Target, a STAS domain-containing protein from Nonomuraea: MNVQERLLYQDQQLTVLMATGPAAPGVPAVTLIGEIDASNSPALATTLAGCRSQGTYIVVDTGSLSFIDVSGLRVLVMPTLPPSQRWIRLHNVTPYQRRLLRMMGWFYQPRVRHVPLQG

Starting nanobody, numbered sequentially along the chain: EVQLVESGGGVVQPGGSLRLSCAASGFTLSWFIMYWYRQAAGIERELIATIKNRGKTEYVDSVKGRFTISRDNSENTMYLQMNSLRAEDTGLYYCARLIPFYQGDYYWGQGTLVTVSS

Predicted complex (target, then binder):
């Protein structure tokens, strides 16, 4: 499997990549690598909103985050919106992230079944 | 195409040193968290060292203080410096990177063999 990447955003602690090429998922698919806190969560929100096209959802892989706080999780989960209005679906949520979500009482969708798998 | 190629393995006496290389192509190595794994005969691959996209390193206890992971971004290459080698360090050494969206699977190299024997 060979998923290509395009850089969407980078700072000193966070890299945000779009999956590209023929093996990429059929919806916008974004990988987060590194750390998210209040210093970069607004930039993350802007970056992810820019990936959204025509009201579709996007898929975000969080498995390569080494740290995320409440400010970052709020961007990803959208807890103030009804579930039907949330447009981010998380993939590869880590045990640490899952524990933090439970502590906050925030609803989480465990994975997106629309990410294509070939073969 | 993502490829990882390990090199630098060999036969060394206990207490000796080796430096392994992981040459990456098809992606920018410094954008990703990179891993070193090893596999002794008959057991599962064991994570031994991690270098994060910002350069922070982590090690399992059995190698801490003896092994050092590093990278050269201009050469798109990661290294593992192994000092004070012991017989139990014998095995195949792999570098790895996560495949996004595929249930935690990895891109792997072919591995480089390290044999520690007198």
């Amino acid at each position: 499997m060979n998923v290509q990447e395009r850089l969407l955003y980078q700072d000193q602690q966070l890299t945000v990549l779009m999956a590209t090429g023929p093996a990429a998922p059929g919806v916008p698919a974004v990988t987060l690598i590194g750390e998210i806190d209040a210093s970069n969560s607004p930039a993350l929100a802007t970056t992810l909103a820019g990936c959204r096209s025509q009201g579709t959802y996007i898929v975000v892989d969080t498995g390569s985050l080494s740290f995320i706080d409440v400010s970052g999780l709020r961007v990803l989960v959208m807890p103030t919106l009804p579930p039907s209005q949330r447009w981010i679906r998380l993939h590869n949520v880590t045990p640490y992230q899952r524990r933090l979500l439970r502590m906050m009482g925030w609803f989480y969708q465990p994975r997106v079944r629309h990410v294509p798998l070939q073969g | 195409e993502v490829q990882l190629v390990e090199s630098g393995g060999g036969v060394v006496q206990p207490g000796g040193s080796l430096r392994l290389s992981c040459a990456a192509s098809g992606f920018t190595l410094s954008w990703f968290i990179m891993y070193w794994y090893r596999q002794a005969a008959g057991i599962e691959r064991e994570l031994i060292a991690t270098i994060k996209n910002r350069g922070k390193t982590e090690y399992v206890d059995s190698v801490k203080g003896r092994f050092t992971i590093s990278r050269d971004n201009s050469e798109n290459t990661m290294y593992l410096q192994m000092n004070s080698l012991r017989a139990e360090d014998t095995g195949l050494y792999y570098c790895a990177r996560l495949i996004p969206f595929y249930q935690g699977d990895y891109y792997w190299g072919q591995g480089t063999l390290v044999t520690v024997s007198s």

All structures and binding effects described here come from computation, not from measurement.

The first variant carries W31V+F32L+G104E. In the binder's CDR1, W31 rests on target L7 and L17, and F32 on target E5, L17 and I33; G104 in CDR3 grazes target N92. With these mutations, the modelled complex seems much more loosely bound. No reliable pose emerges, but the smaller side chains may leave a hydrophobic patch poorly covered. The starting design remains the template, the best design so far.

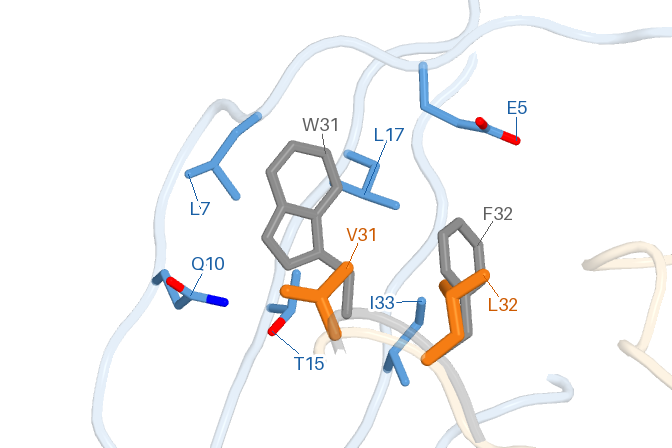
W31V+F32L overlaid on the template's pose, with old side chains gray, new ones orange and target E5, L7, L17 and I33 blue. Only one of the repeated predictions is pictured each time, with dashes for its possible hydrogen bonds; the text follows the consensus of the predictions, so the two can differ.

N53V+Y102F replaces a CDR2 asparagine that touches target I33 and hydrogen-bonds to its backbone, and a CDR3 tyrosine lying against target M1 and L117. Introduced into the binder, the pair lowers predicted affinity. The new contacts are uncertain, though valine's inability to form that side-chain hydrogen bond could contribute.

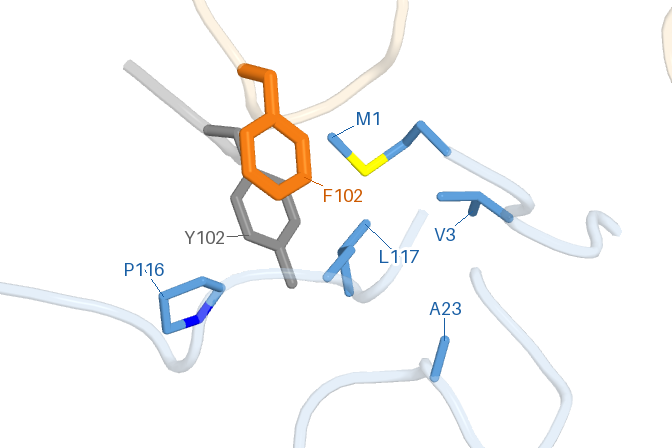
Y102F beside target M1, V3, A23 and L117.

N53D+L98K changes the same asparagine, along with a CDR3 leucine that skims target G63 and S64. Following these mutations, the complex is predicted to be more stable, and this variant becomes the template. D53 still touches target I33 but loses the hydrogen bond, while K98 stays as peripheral as the leucine. The contacts do not explain the gain.

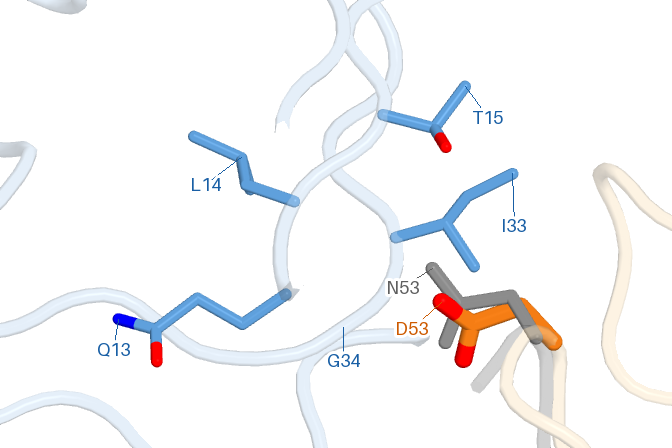
N53D among target Q13, T15, I33 and G34.

In K52G+K56R+K98D, the original K52 leans on target S66, K56 has no lasting partner, and K98 brushes target G63 and S64. Relative to the template, the mutations greatly weaken the computed association. The binder cannot be placed with confidence. Removing the side chain at 52 or reversing the charge at 98 may be responsible.

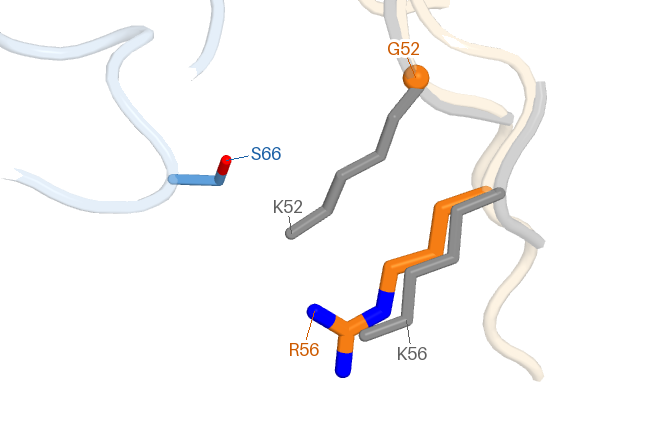
K52G+K56R superimposed on the template's pose, with target S66.

R97A+F101M+Y102D alters CDR3. R97 forms a salt bridge with target E5; F101 nestles among target P25, A29, V30, V59, D61 and H91; Y102 now touches target M1 and V3 and hydrogen-bonds to the A23 backbone. Predicted binding is far down against the template. No dependable pose results, and losing the ion pair and losing the aromatic rings are both plausible causes.

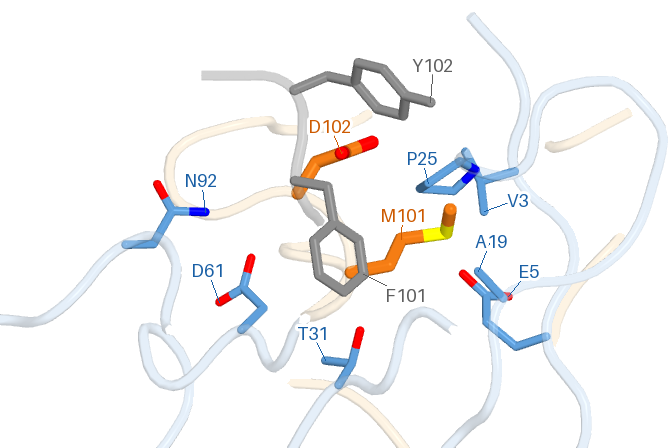
F101M+Y102D overlaid on the template's pose, near target V3, P25, T31 and D61.

W31Y+K56R+Y102F makes conservative swaps at W31, which covers target L7, T15 and L17, at the unengaged K56, and at Y102 by the target's N-terminus. With these changes, the modelled complex seems far more loosely bound, and its geometry is unresolved. Tyrosine may be too small to replace the indole, and phenylalanine at 102 lacks a hydrogen-bonding hydroxyl.

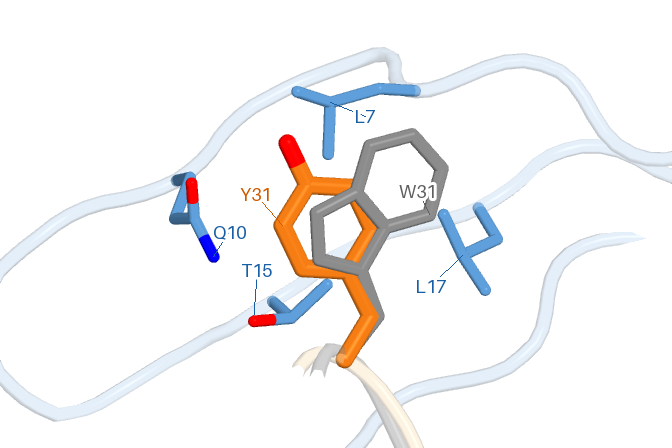
W31Y facing target L7, Q10, T15 and L17.

P100T+F101Y replaces a proline resting on target T31 and the phenylalanine seated by target A29, V30 and V59. In the binder, the pair severely compromises predicted affinity. T100 keeps the T31 contact, but Y101 trades packing against target P25, V59, D61 and H91 for V3, A19 and T31. The added hydroxyl may displace the ring, or the loop may need proline's rigidity.

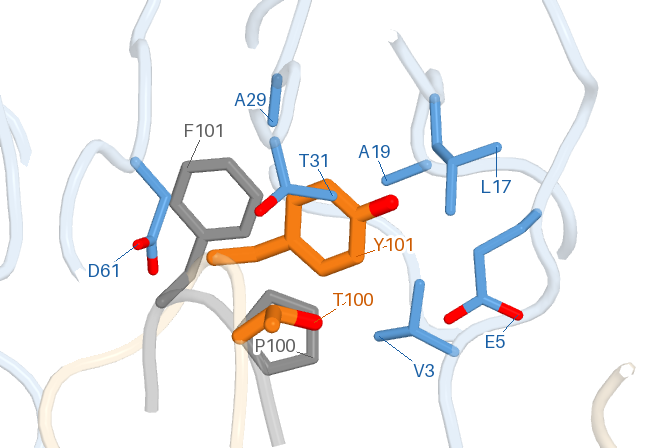
P100T+F101Y with target V3, A19, A29, T31 and D61.

K52N+Y102F changes the lysine against target S66 and the tyrosine bonded to the target's A23 backbone. Following these mutations, the complex is expected to be less stable. N52 makes no lasting contact, and F102 retains only target M1. Shorter reach at 52 and the missing hydroxyl at 102 could each contribute.

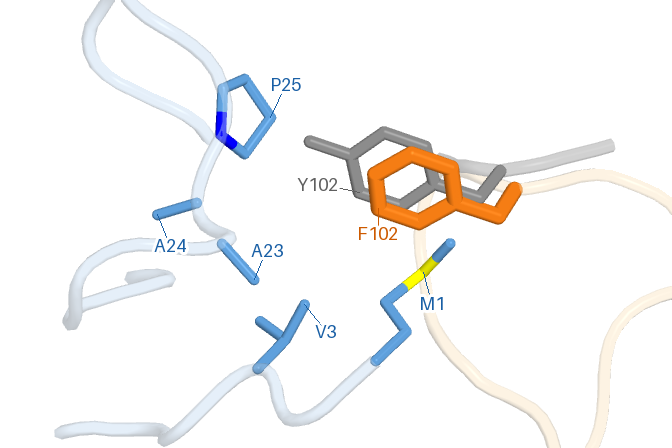
Y102F near target M1, V3, A23 and P25.

F32I+F101N+Y107M removes three rings: F32 over target L17 and I33, F101 by target V30 and V59, and Y107, which touches target N2 and hydrogen-bonds to the V3 backbone. Relative to the template, this sharply weakens the predicted association. There is no trustworthy pose, but asparagine seems poorly suited to the largely nonpolar site around position 101.

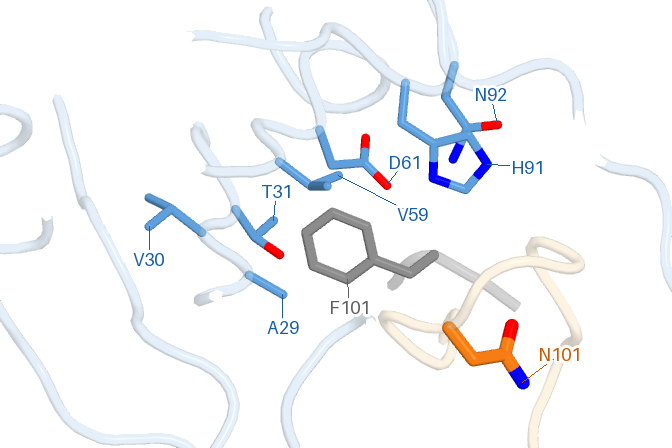
F101N amid target A29, V30, V59, D61 and H91.

W31F+Y102F trims the tryptophan on target L7, T15 and L17 and the tyrosine on target M1 and V3. Computed binding falls far below the template's, with no clear placement of the binder. A single ring may again cover too little at 31, although the accompanying Y102F prevents a clean attribution.

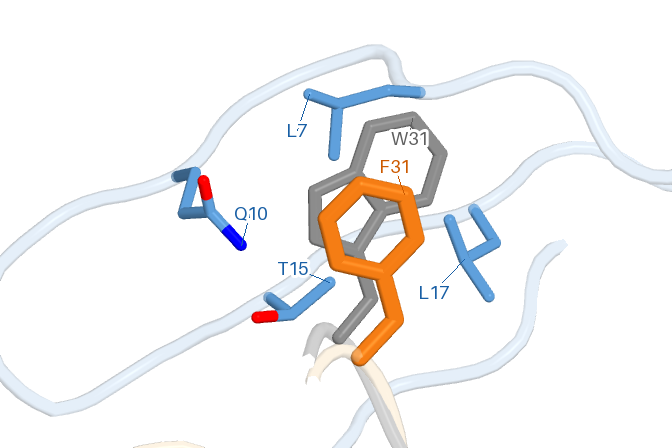
W31F opposite target L7, Q10, T15 and L17.

K52R+G104H+Y107G changes the lysine on target S66, a glycine without a steady partner, and the tyrosine by target N2 and V3. With these mutations, the modelled complex seems more tightly bound, making this the template. R52 keeps the S66 contact and adds a hydrogen bond to the target's S64 backbone, while H104 stays unengaged. G107 only grazes target M1, but binder V2 now settles against target M1 and V3. Arginine's longer reach and this N-terminal rearrangement may both help.

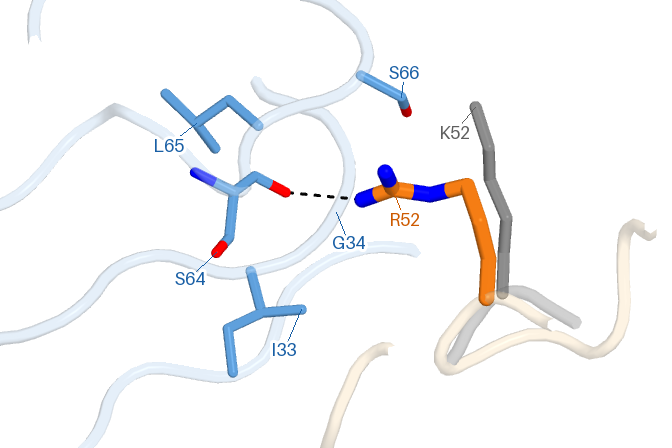
K52R alongside target S64, L65 and S66.

In F27R+F32Y+R54K, the original F27 skims target E5 and F32 covers target E5, L17 and I33. R54 hydrogen-bonds to target T15 and the backbone of D11, Q12 and L14. Introduced together, the mutations give a much poorer predicted affinity and an uncertain pose. Lysine probably cannot reproduce arginine's spread of hydrogen bonds, though either CDR1 change could also matter.

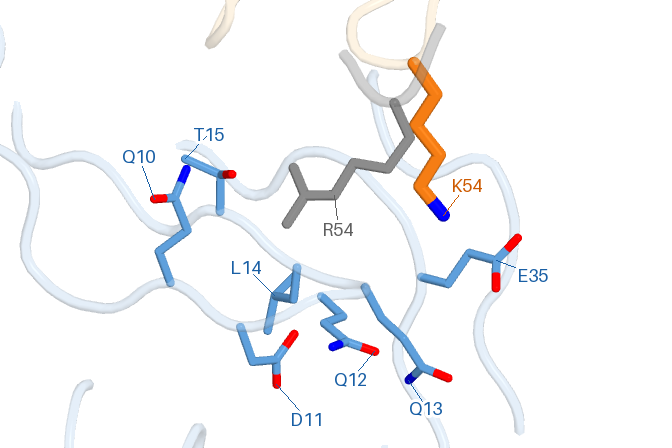
R54K by target D11, Q12, Q13, L14 and T15.

R54Y+G107Y exchanges that same hydrogen-bonding arginine and the glycine near target M1 for tyrosines. Following the exchange, the complex is predicted to be much less stable. Y54 touches only target Q13. Y107 regains its bond to the target's V3 backbone, while binder V2 loses its hold on target M1 and V3. The lost arginine network is a likely cost.

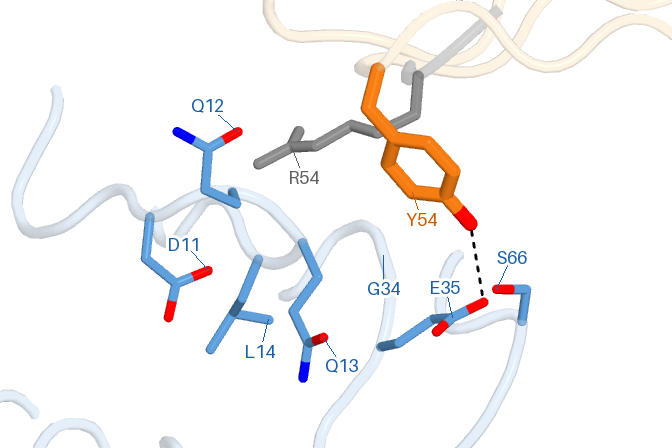
R54Y with target Q12, Q13, G34 and E35.

W31F+R52Y+Q103V affects the tryptophan on target L7, T15 and L17, the arginine on target S64 and S66, and a glutamine brushing target N92. Compared with the template, it greatly weakens the modelled association. F31 reaches only target Q10, Y52 scarcely meets S66, and V103 has no stable partner. Uncovering the leucines and losing the S64 hydrogen bond probably both count.

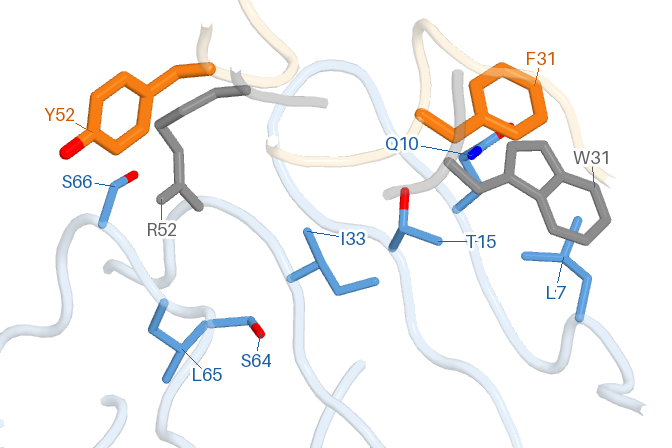
W31F+R52Y with target L7, Q10, T15, S64 and S66.

F32W+G107D enlarges the ring on target E5, L17 and I33 and replaces the glycine beside target M1 with an acid. Predicted binding is far down against the template. W32 adds target T31 to its contacts, but the binder shifts, D107 finds no partner, and binder V2 leaves target M1 and V3. The indole may be too bulky here, or the aspartate unwelcome.

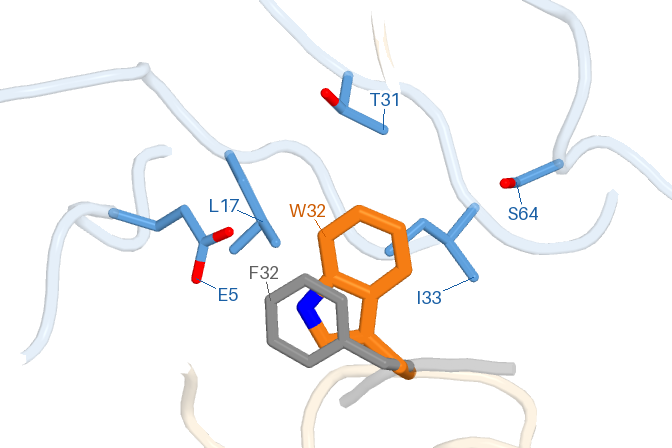
F32W against target E5, L17, T31 and I33.

I33L+R97L+F101N changes binder I33, which touches target S64, along with the arginine paired with target E5 and the phenylalanine by target V30 and V59. With these mutations, the computed complex seems much more loosely bound. Its arrangement is unclear, but as before, the salt bridge and the ring at 101 are removed together, so either could account for the drop.

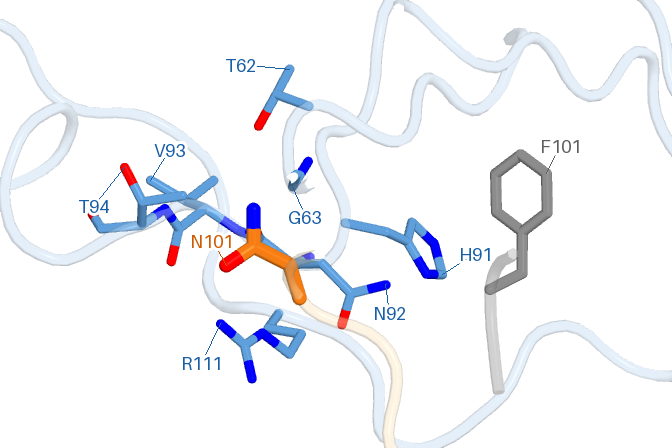
F101N superimposed on the template's pose, near target G63, H91 and N92.

D53N+R54Y+G107Y replaces the aspartate on target I33, the arginine bonded to target D11, Q12, L14 and T15, and the glycine near target M1. Introduced into the binder, the set improves predicted affinity and is carried forward as the template. N53 hydrogen-bonds to target T15 and the I33 backbone. Y54 lies along target Q13, G34 and E35, hydrogen-bonding to E35, and Y107 bonds to the backbone of target M1 and V3. Only D53N separates this variant from R54Y+G107Y, so the asparagine makes the difference in this setting. Its amide can donate hydrogen bonds that aspartate cannot, which may anchor CDR2 where Y54 fits.

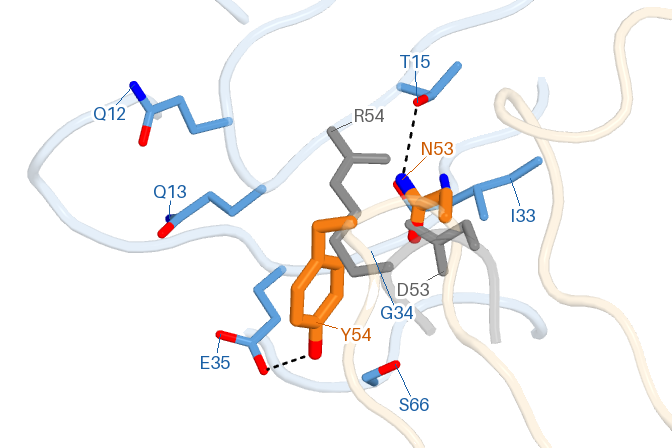
D53N+R54Y among target Q13, T15, I33, G34 and E35.

I99P+Y107R changes two CDR3 residues that both touch target M1, the tyrosine also bonding to the target's N-terminal backbone. Following these mutations, the complex is expected to be far less stable, and no convincing pose is found. Proline may distort the loop, and arginine may substitute poorly for the ring.

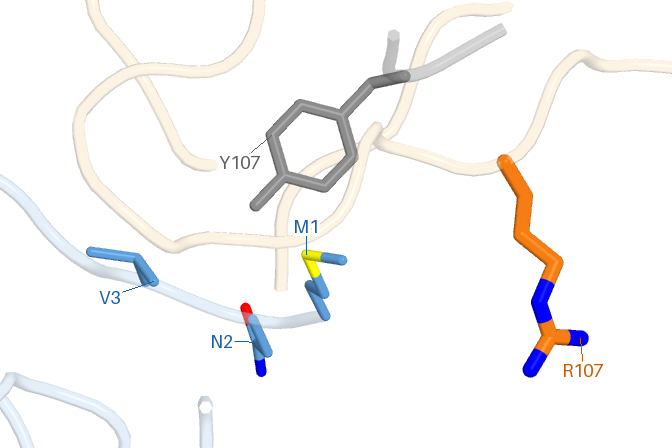
Y107R overlaid on the template's pose, beside target M1, N2 and V3.

F32W+Y107D replaces the phenylalanine on target E5, L17 and I33 and the tyrosine holding target M1 and V3. Relative to the template, the pair greatly weakens the predicted association. W32 again picks up target T31, but D107 makes no steady contact and binder Y54 loses target G34. Crowding at 32 or releasing the target's N-terminus could outweigh the extra packing.

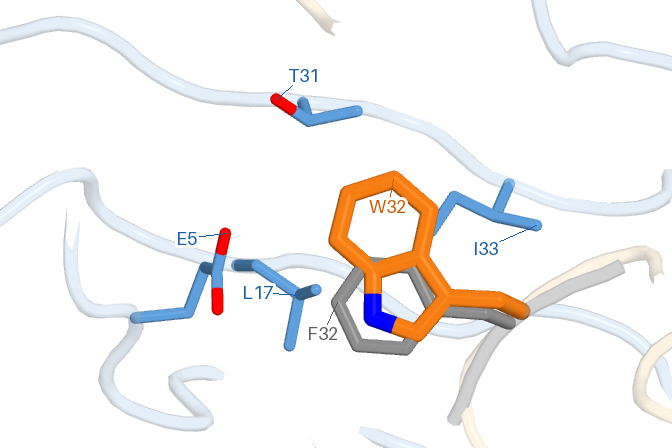
F32W next to target E5, L17, T31 and I33.

The best design overall is the D53N+R54Y+G107Y variant. It differs from the start by K52R+R54Y+L98K+G104H and is predicted to bind far better, with moderate confidence in the modelled interface.

Final sequence: EVQLVESGGGVVQPGGSLRLSCAASGFTLSWFIMYWYRQAAGIERELIATIRNYGKTEYVDSVKGRFTISRDNSENTMYLQMNSLRAEDTGLYYCARKIPFYQHDYYWGQGTLVTVSS

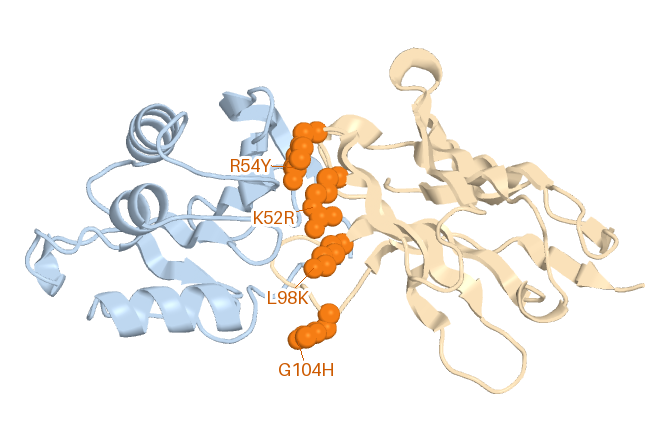
The final complex, with the target pale blue, the binder pale orange and side chains that differ from the start as orange spheres.

Against this target, the predictions favor aromatic side chains of particular sizes: binder W31 over target L7 and L17, F32 over target L17 and I33, and F101 among target A29, V30 and V59. Around these they favor polar partners, with binder R97 pairing with target E5 and a long basic residue at 52 reaching target S66. Tyrosine at 54 suits target Q13 and E35 when position 53 is asparagine rather than aspartate. Binder I99, Y102 and Y107 hold the target's N-terminus, although glycine at 107 also appears in one improved variant. K98 and H104 are retained without evidence that either helps alone.

The predictions disfavor variants that shrink W31, replace F32 or F101, remove R97 or the Y102 hydroxyl, or put aspartate at 98 or 107. These mutations all come in combination with others, so each individual caution is an inference.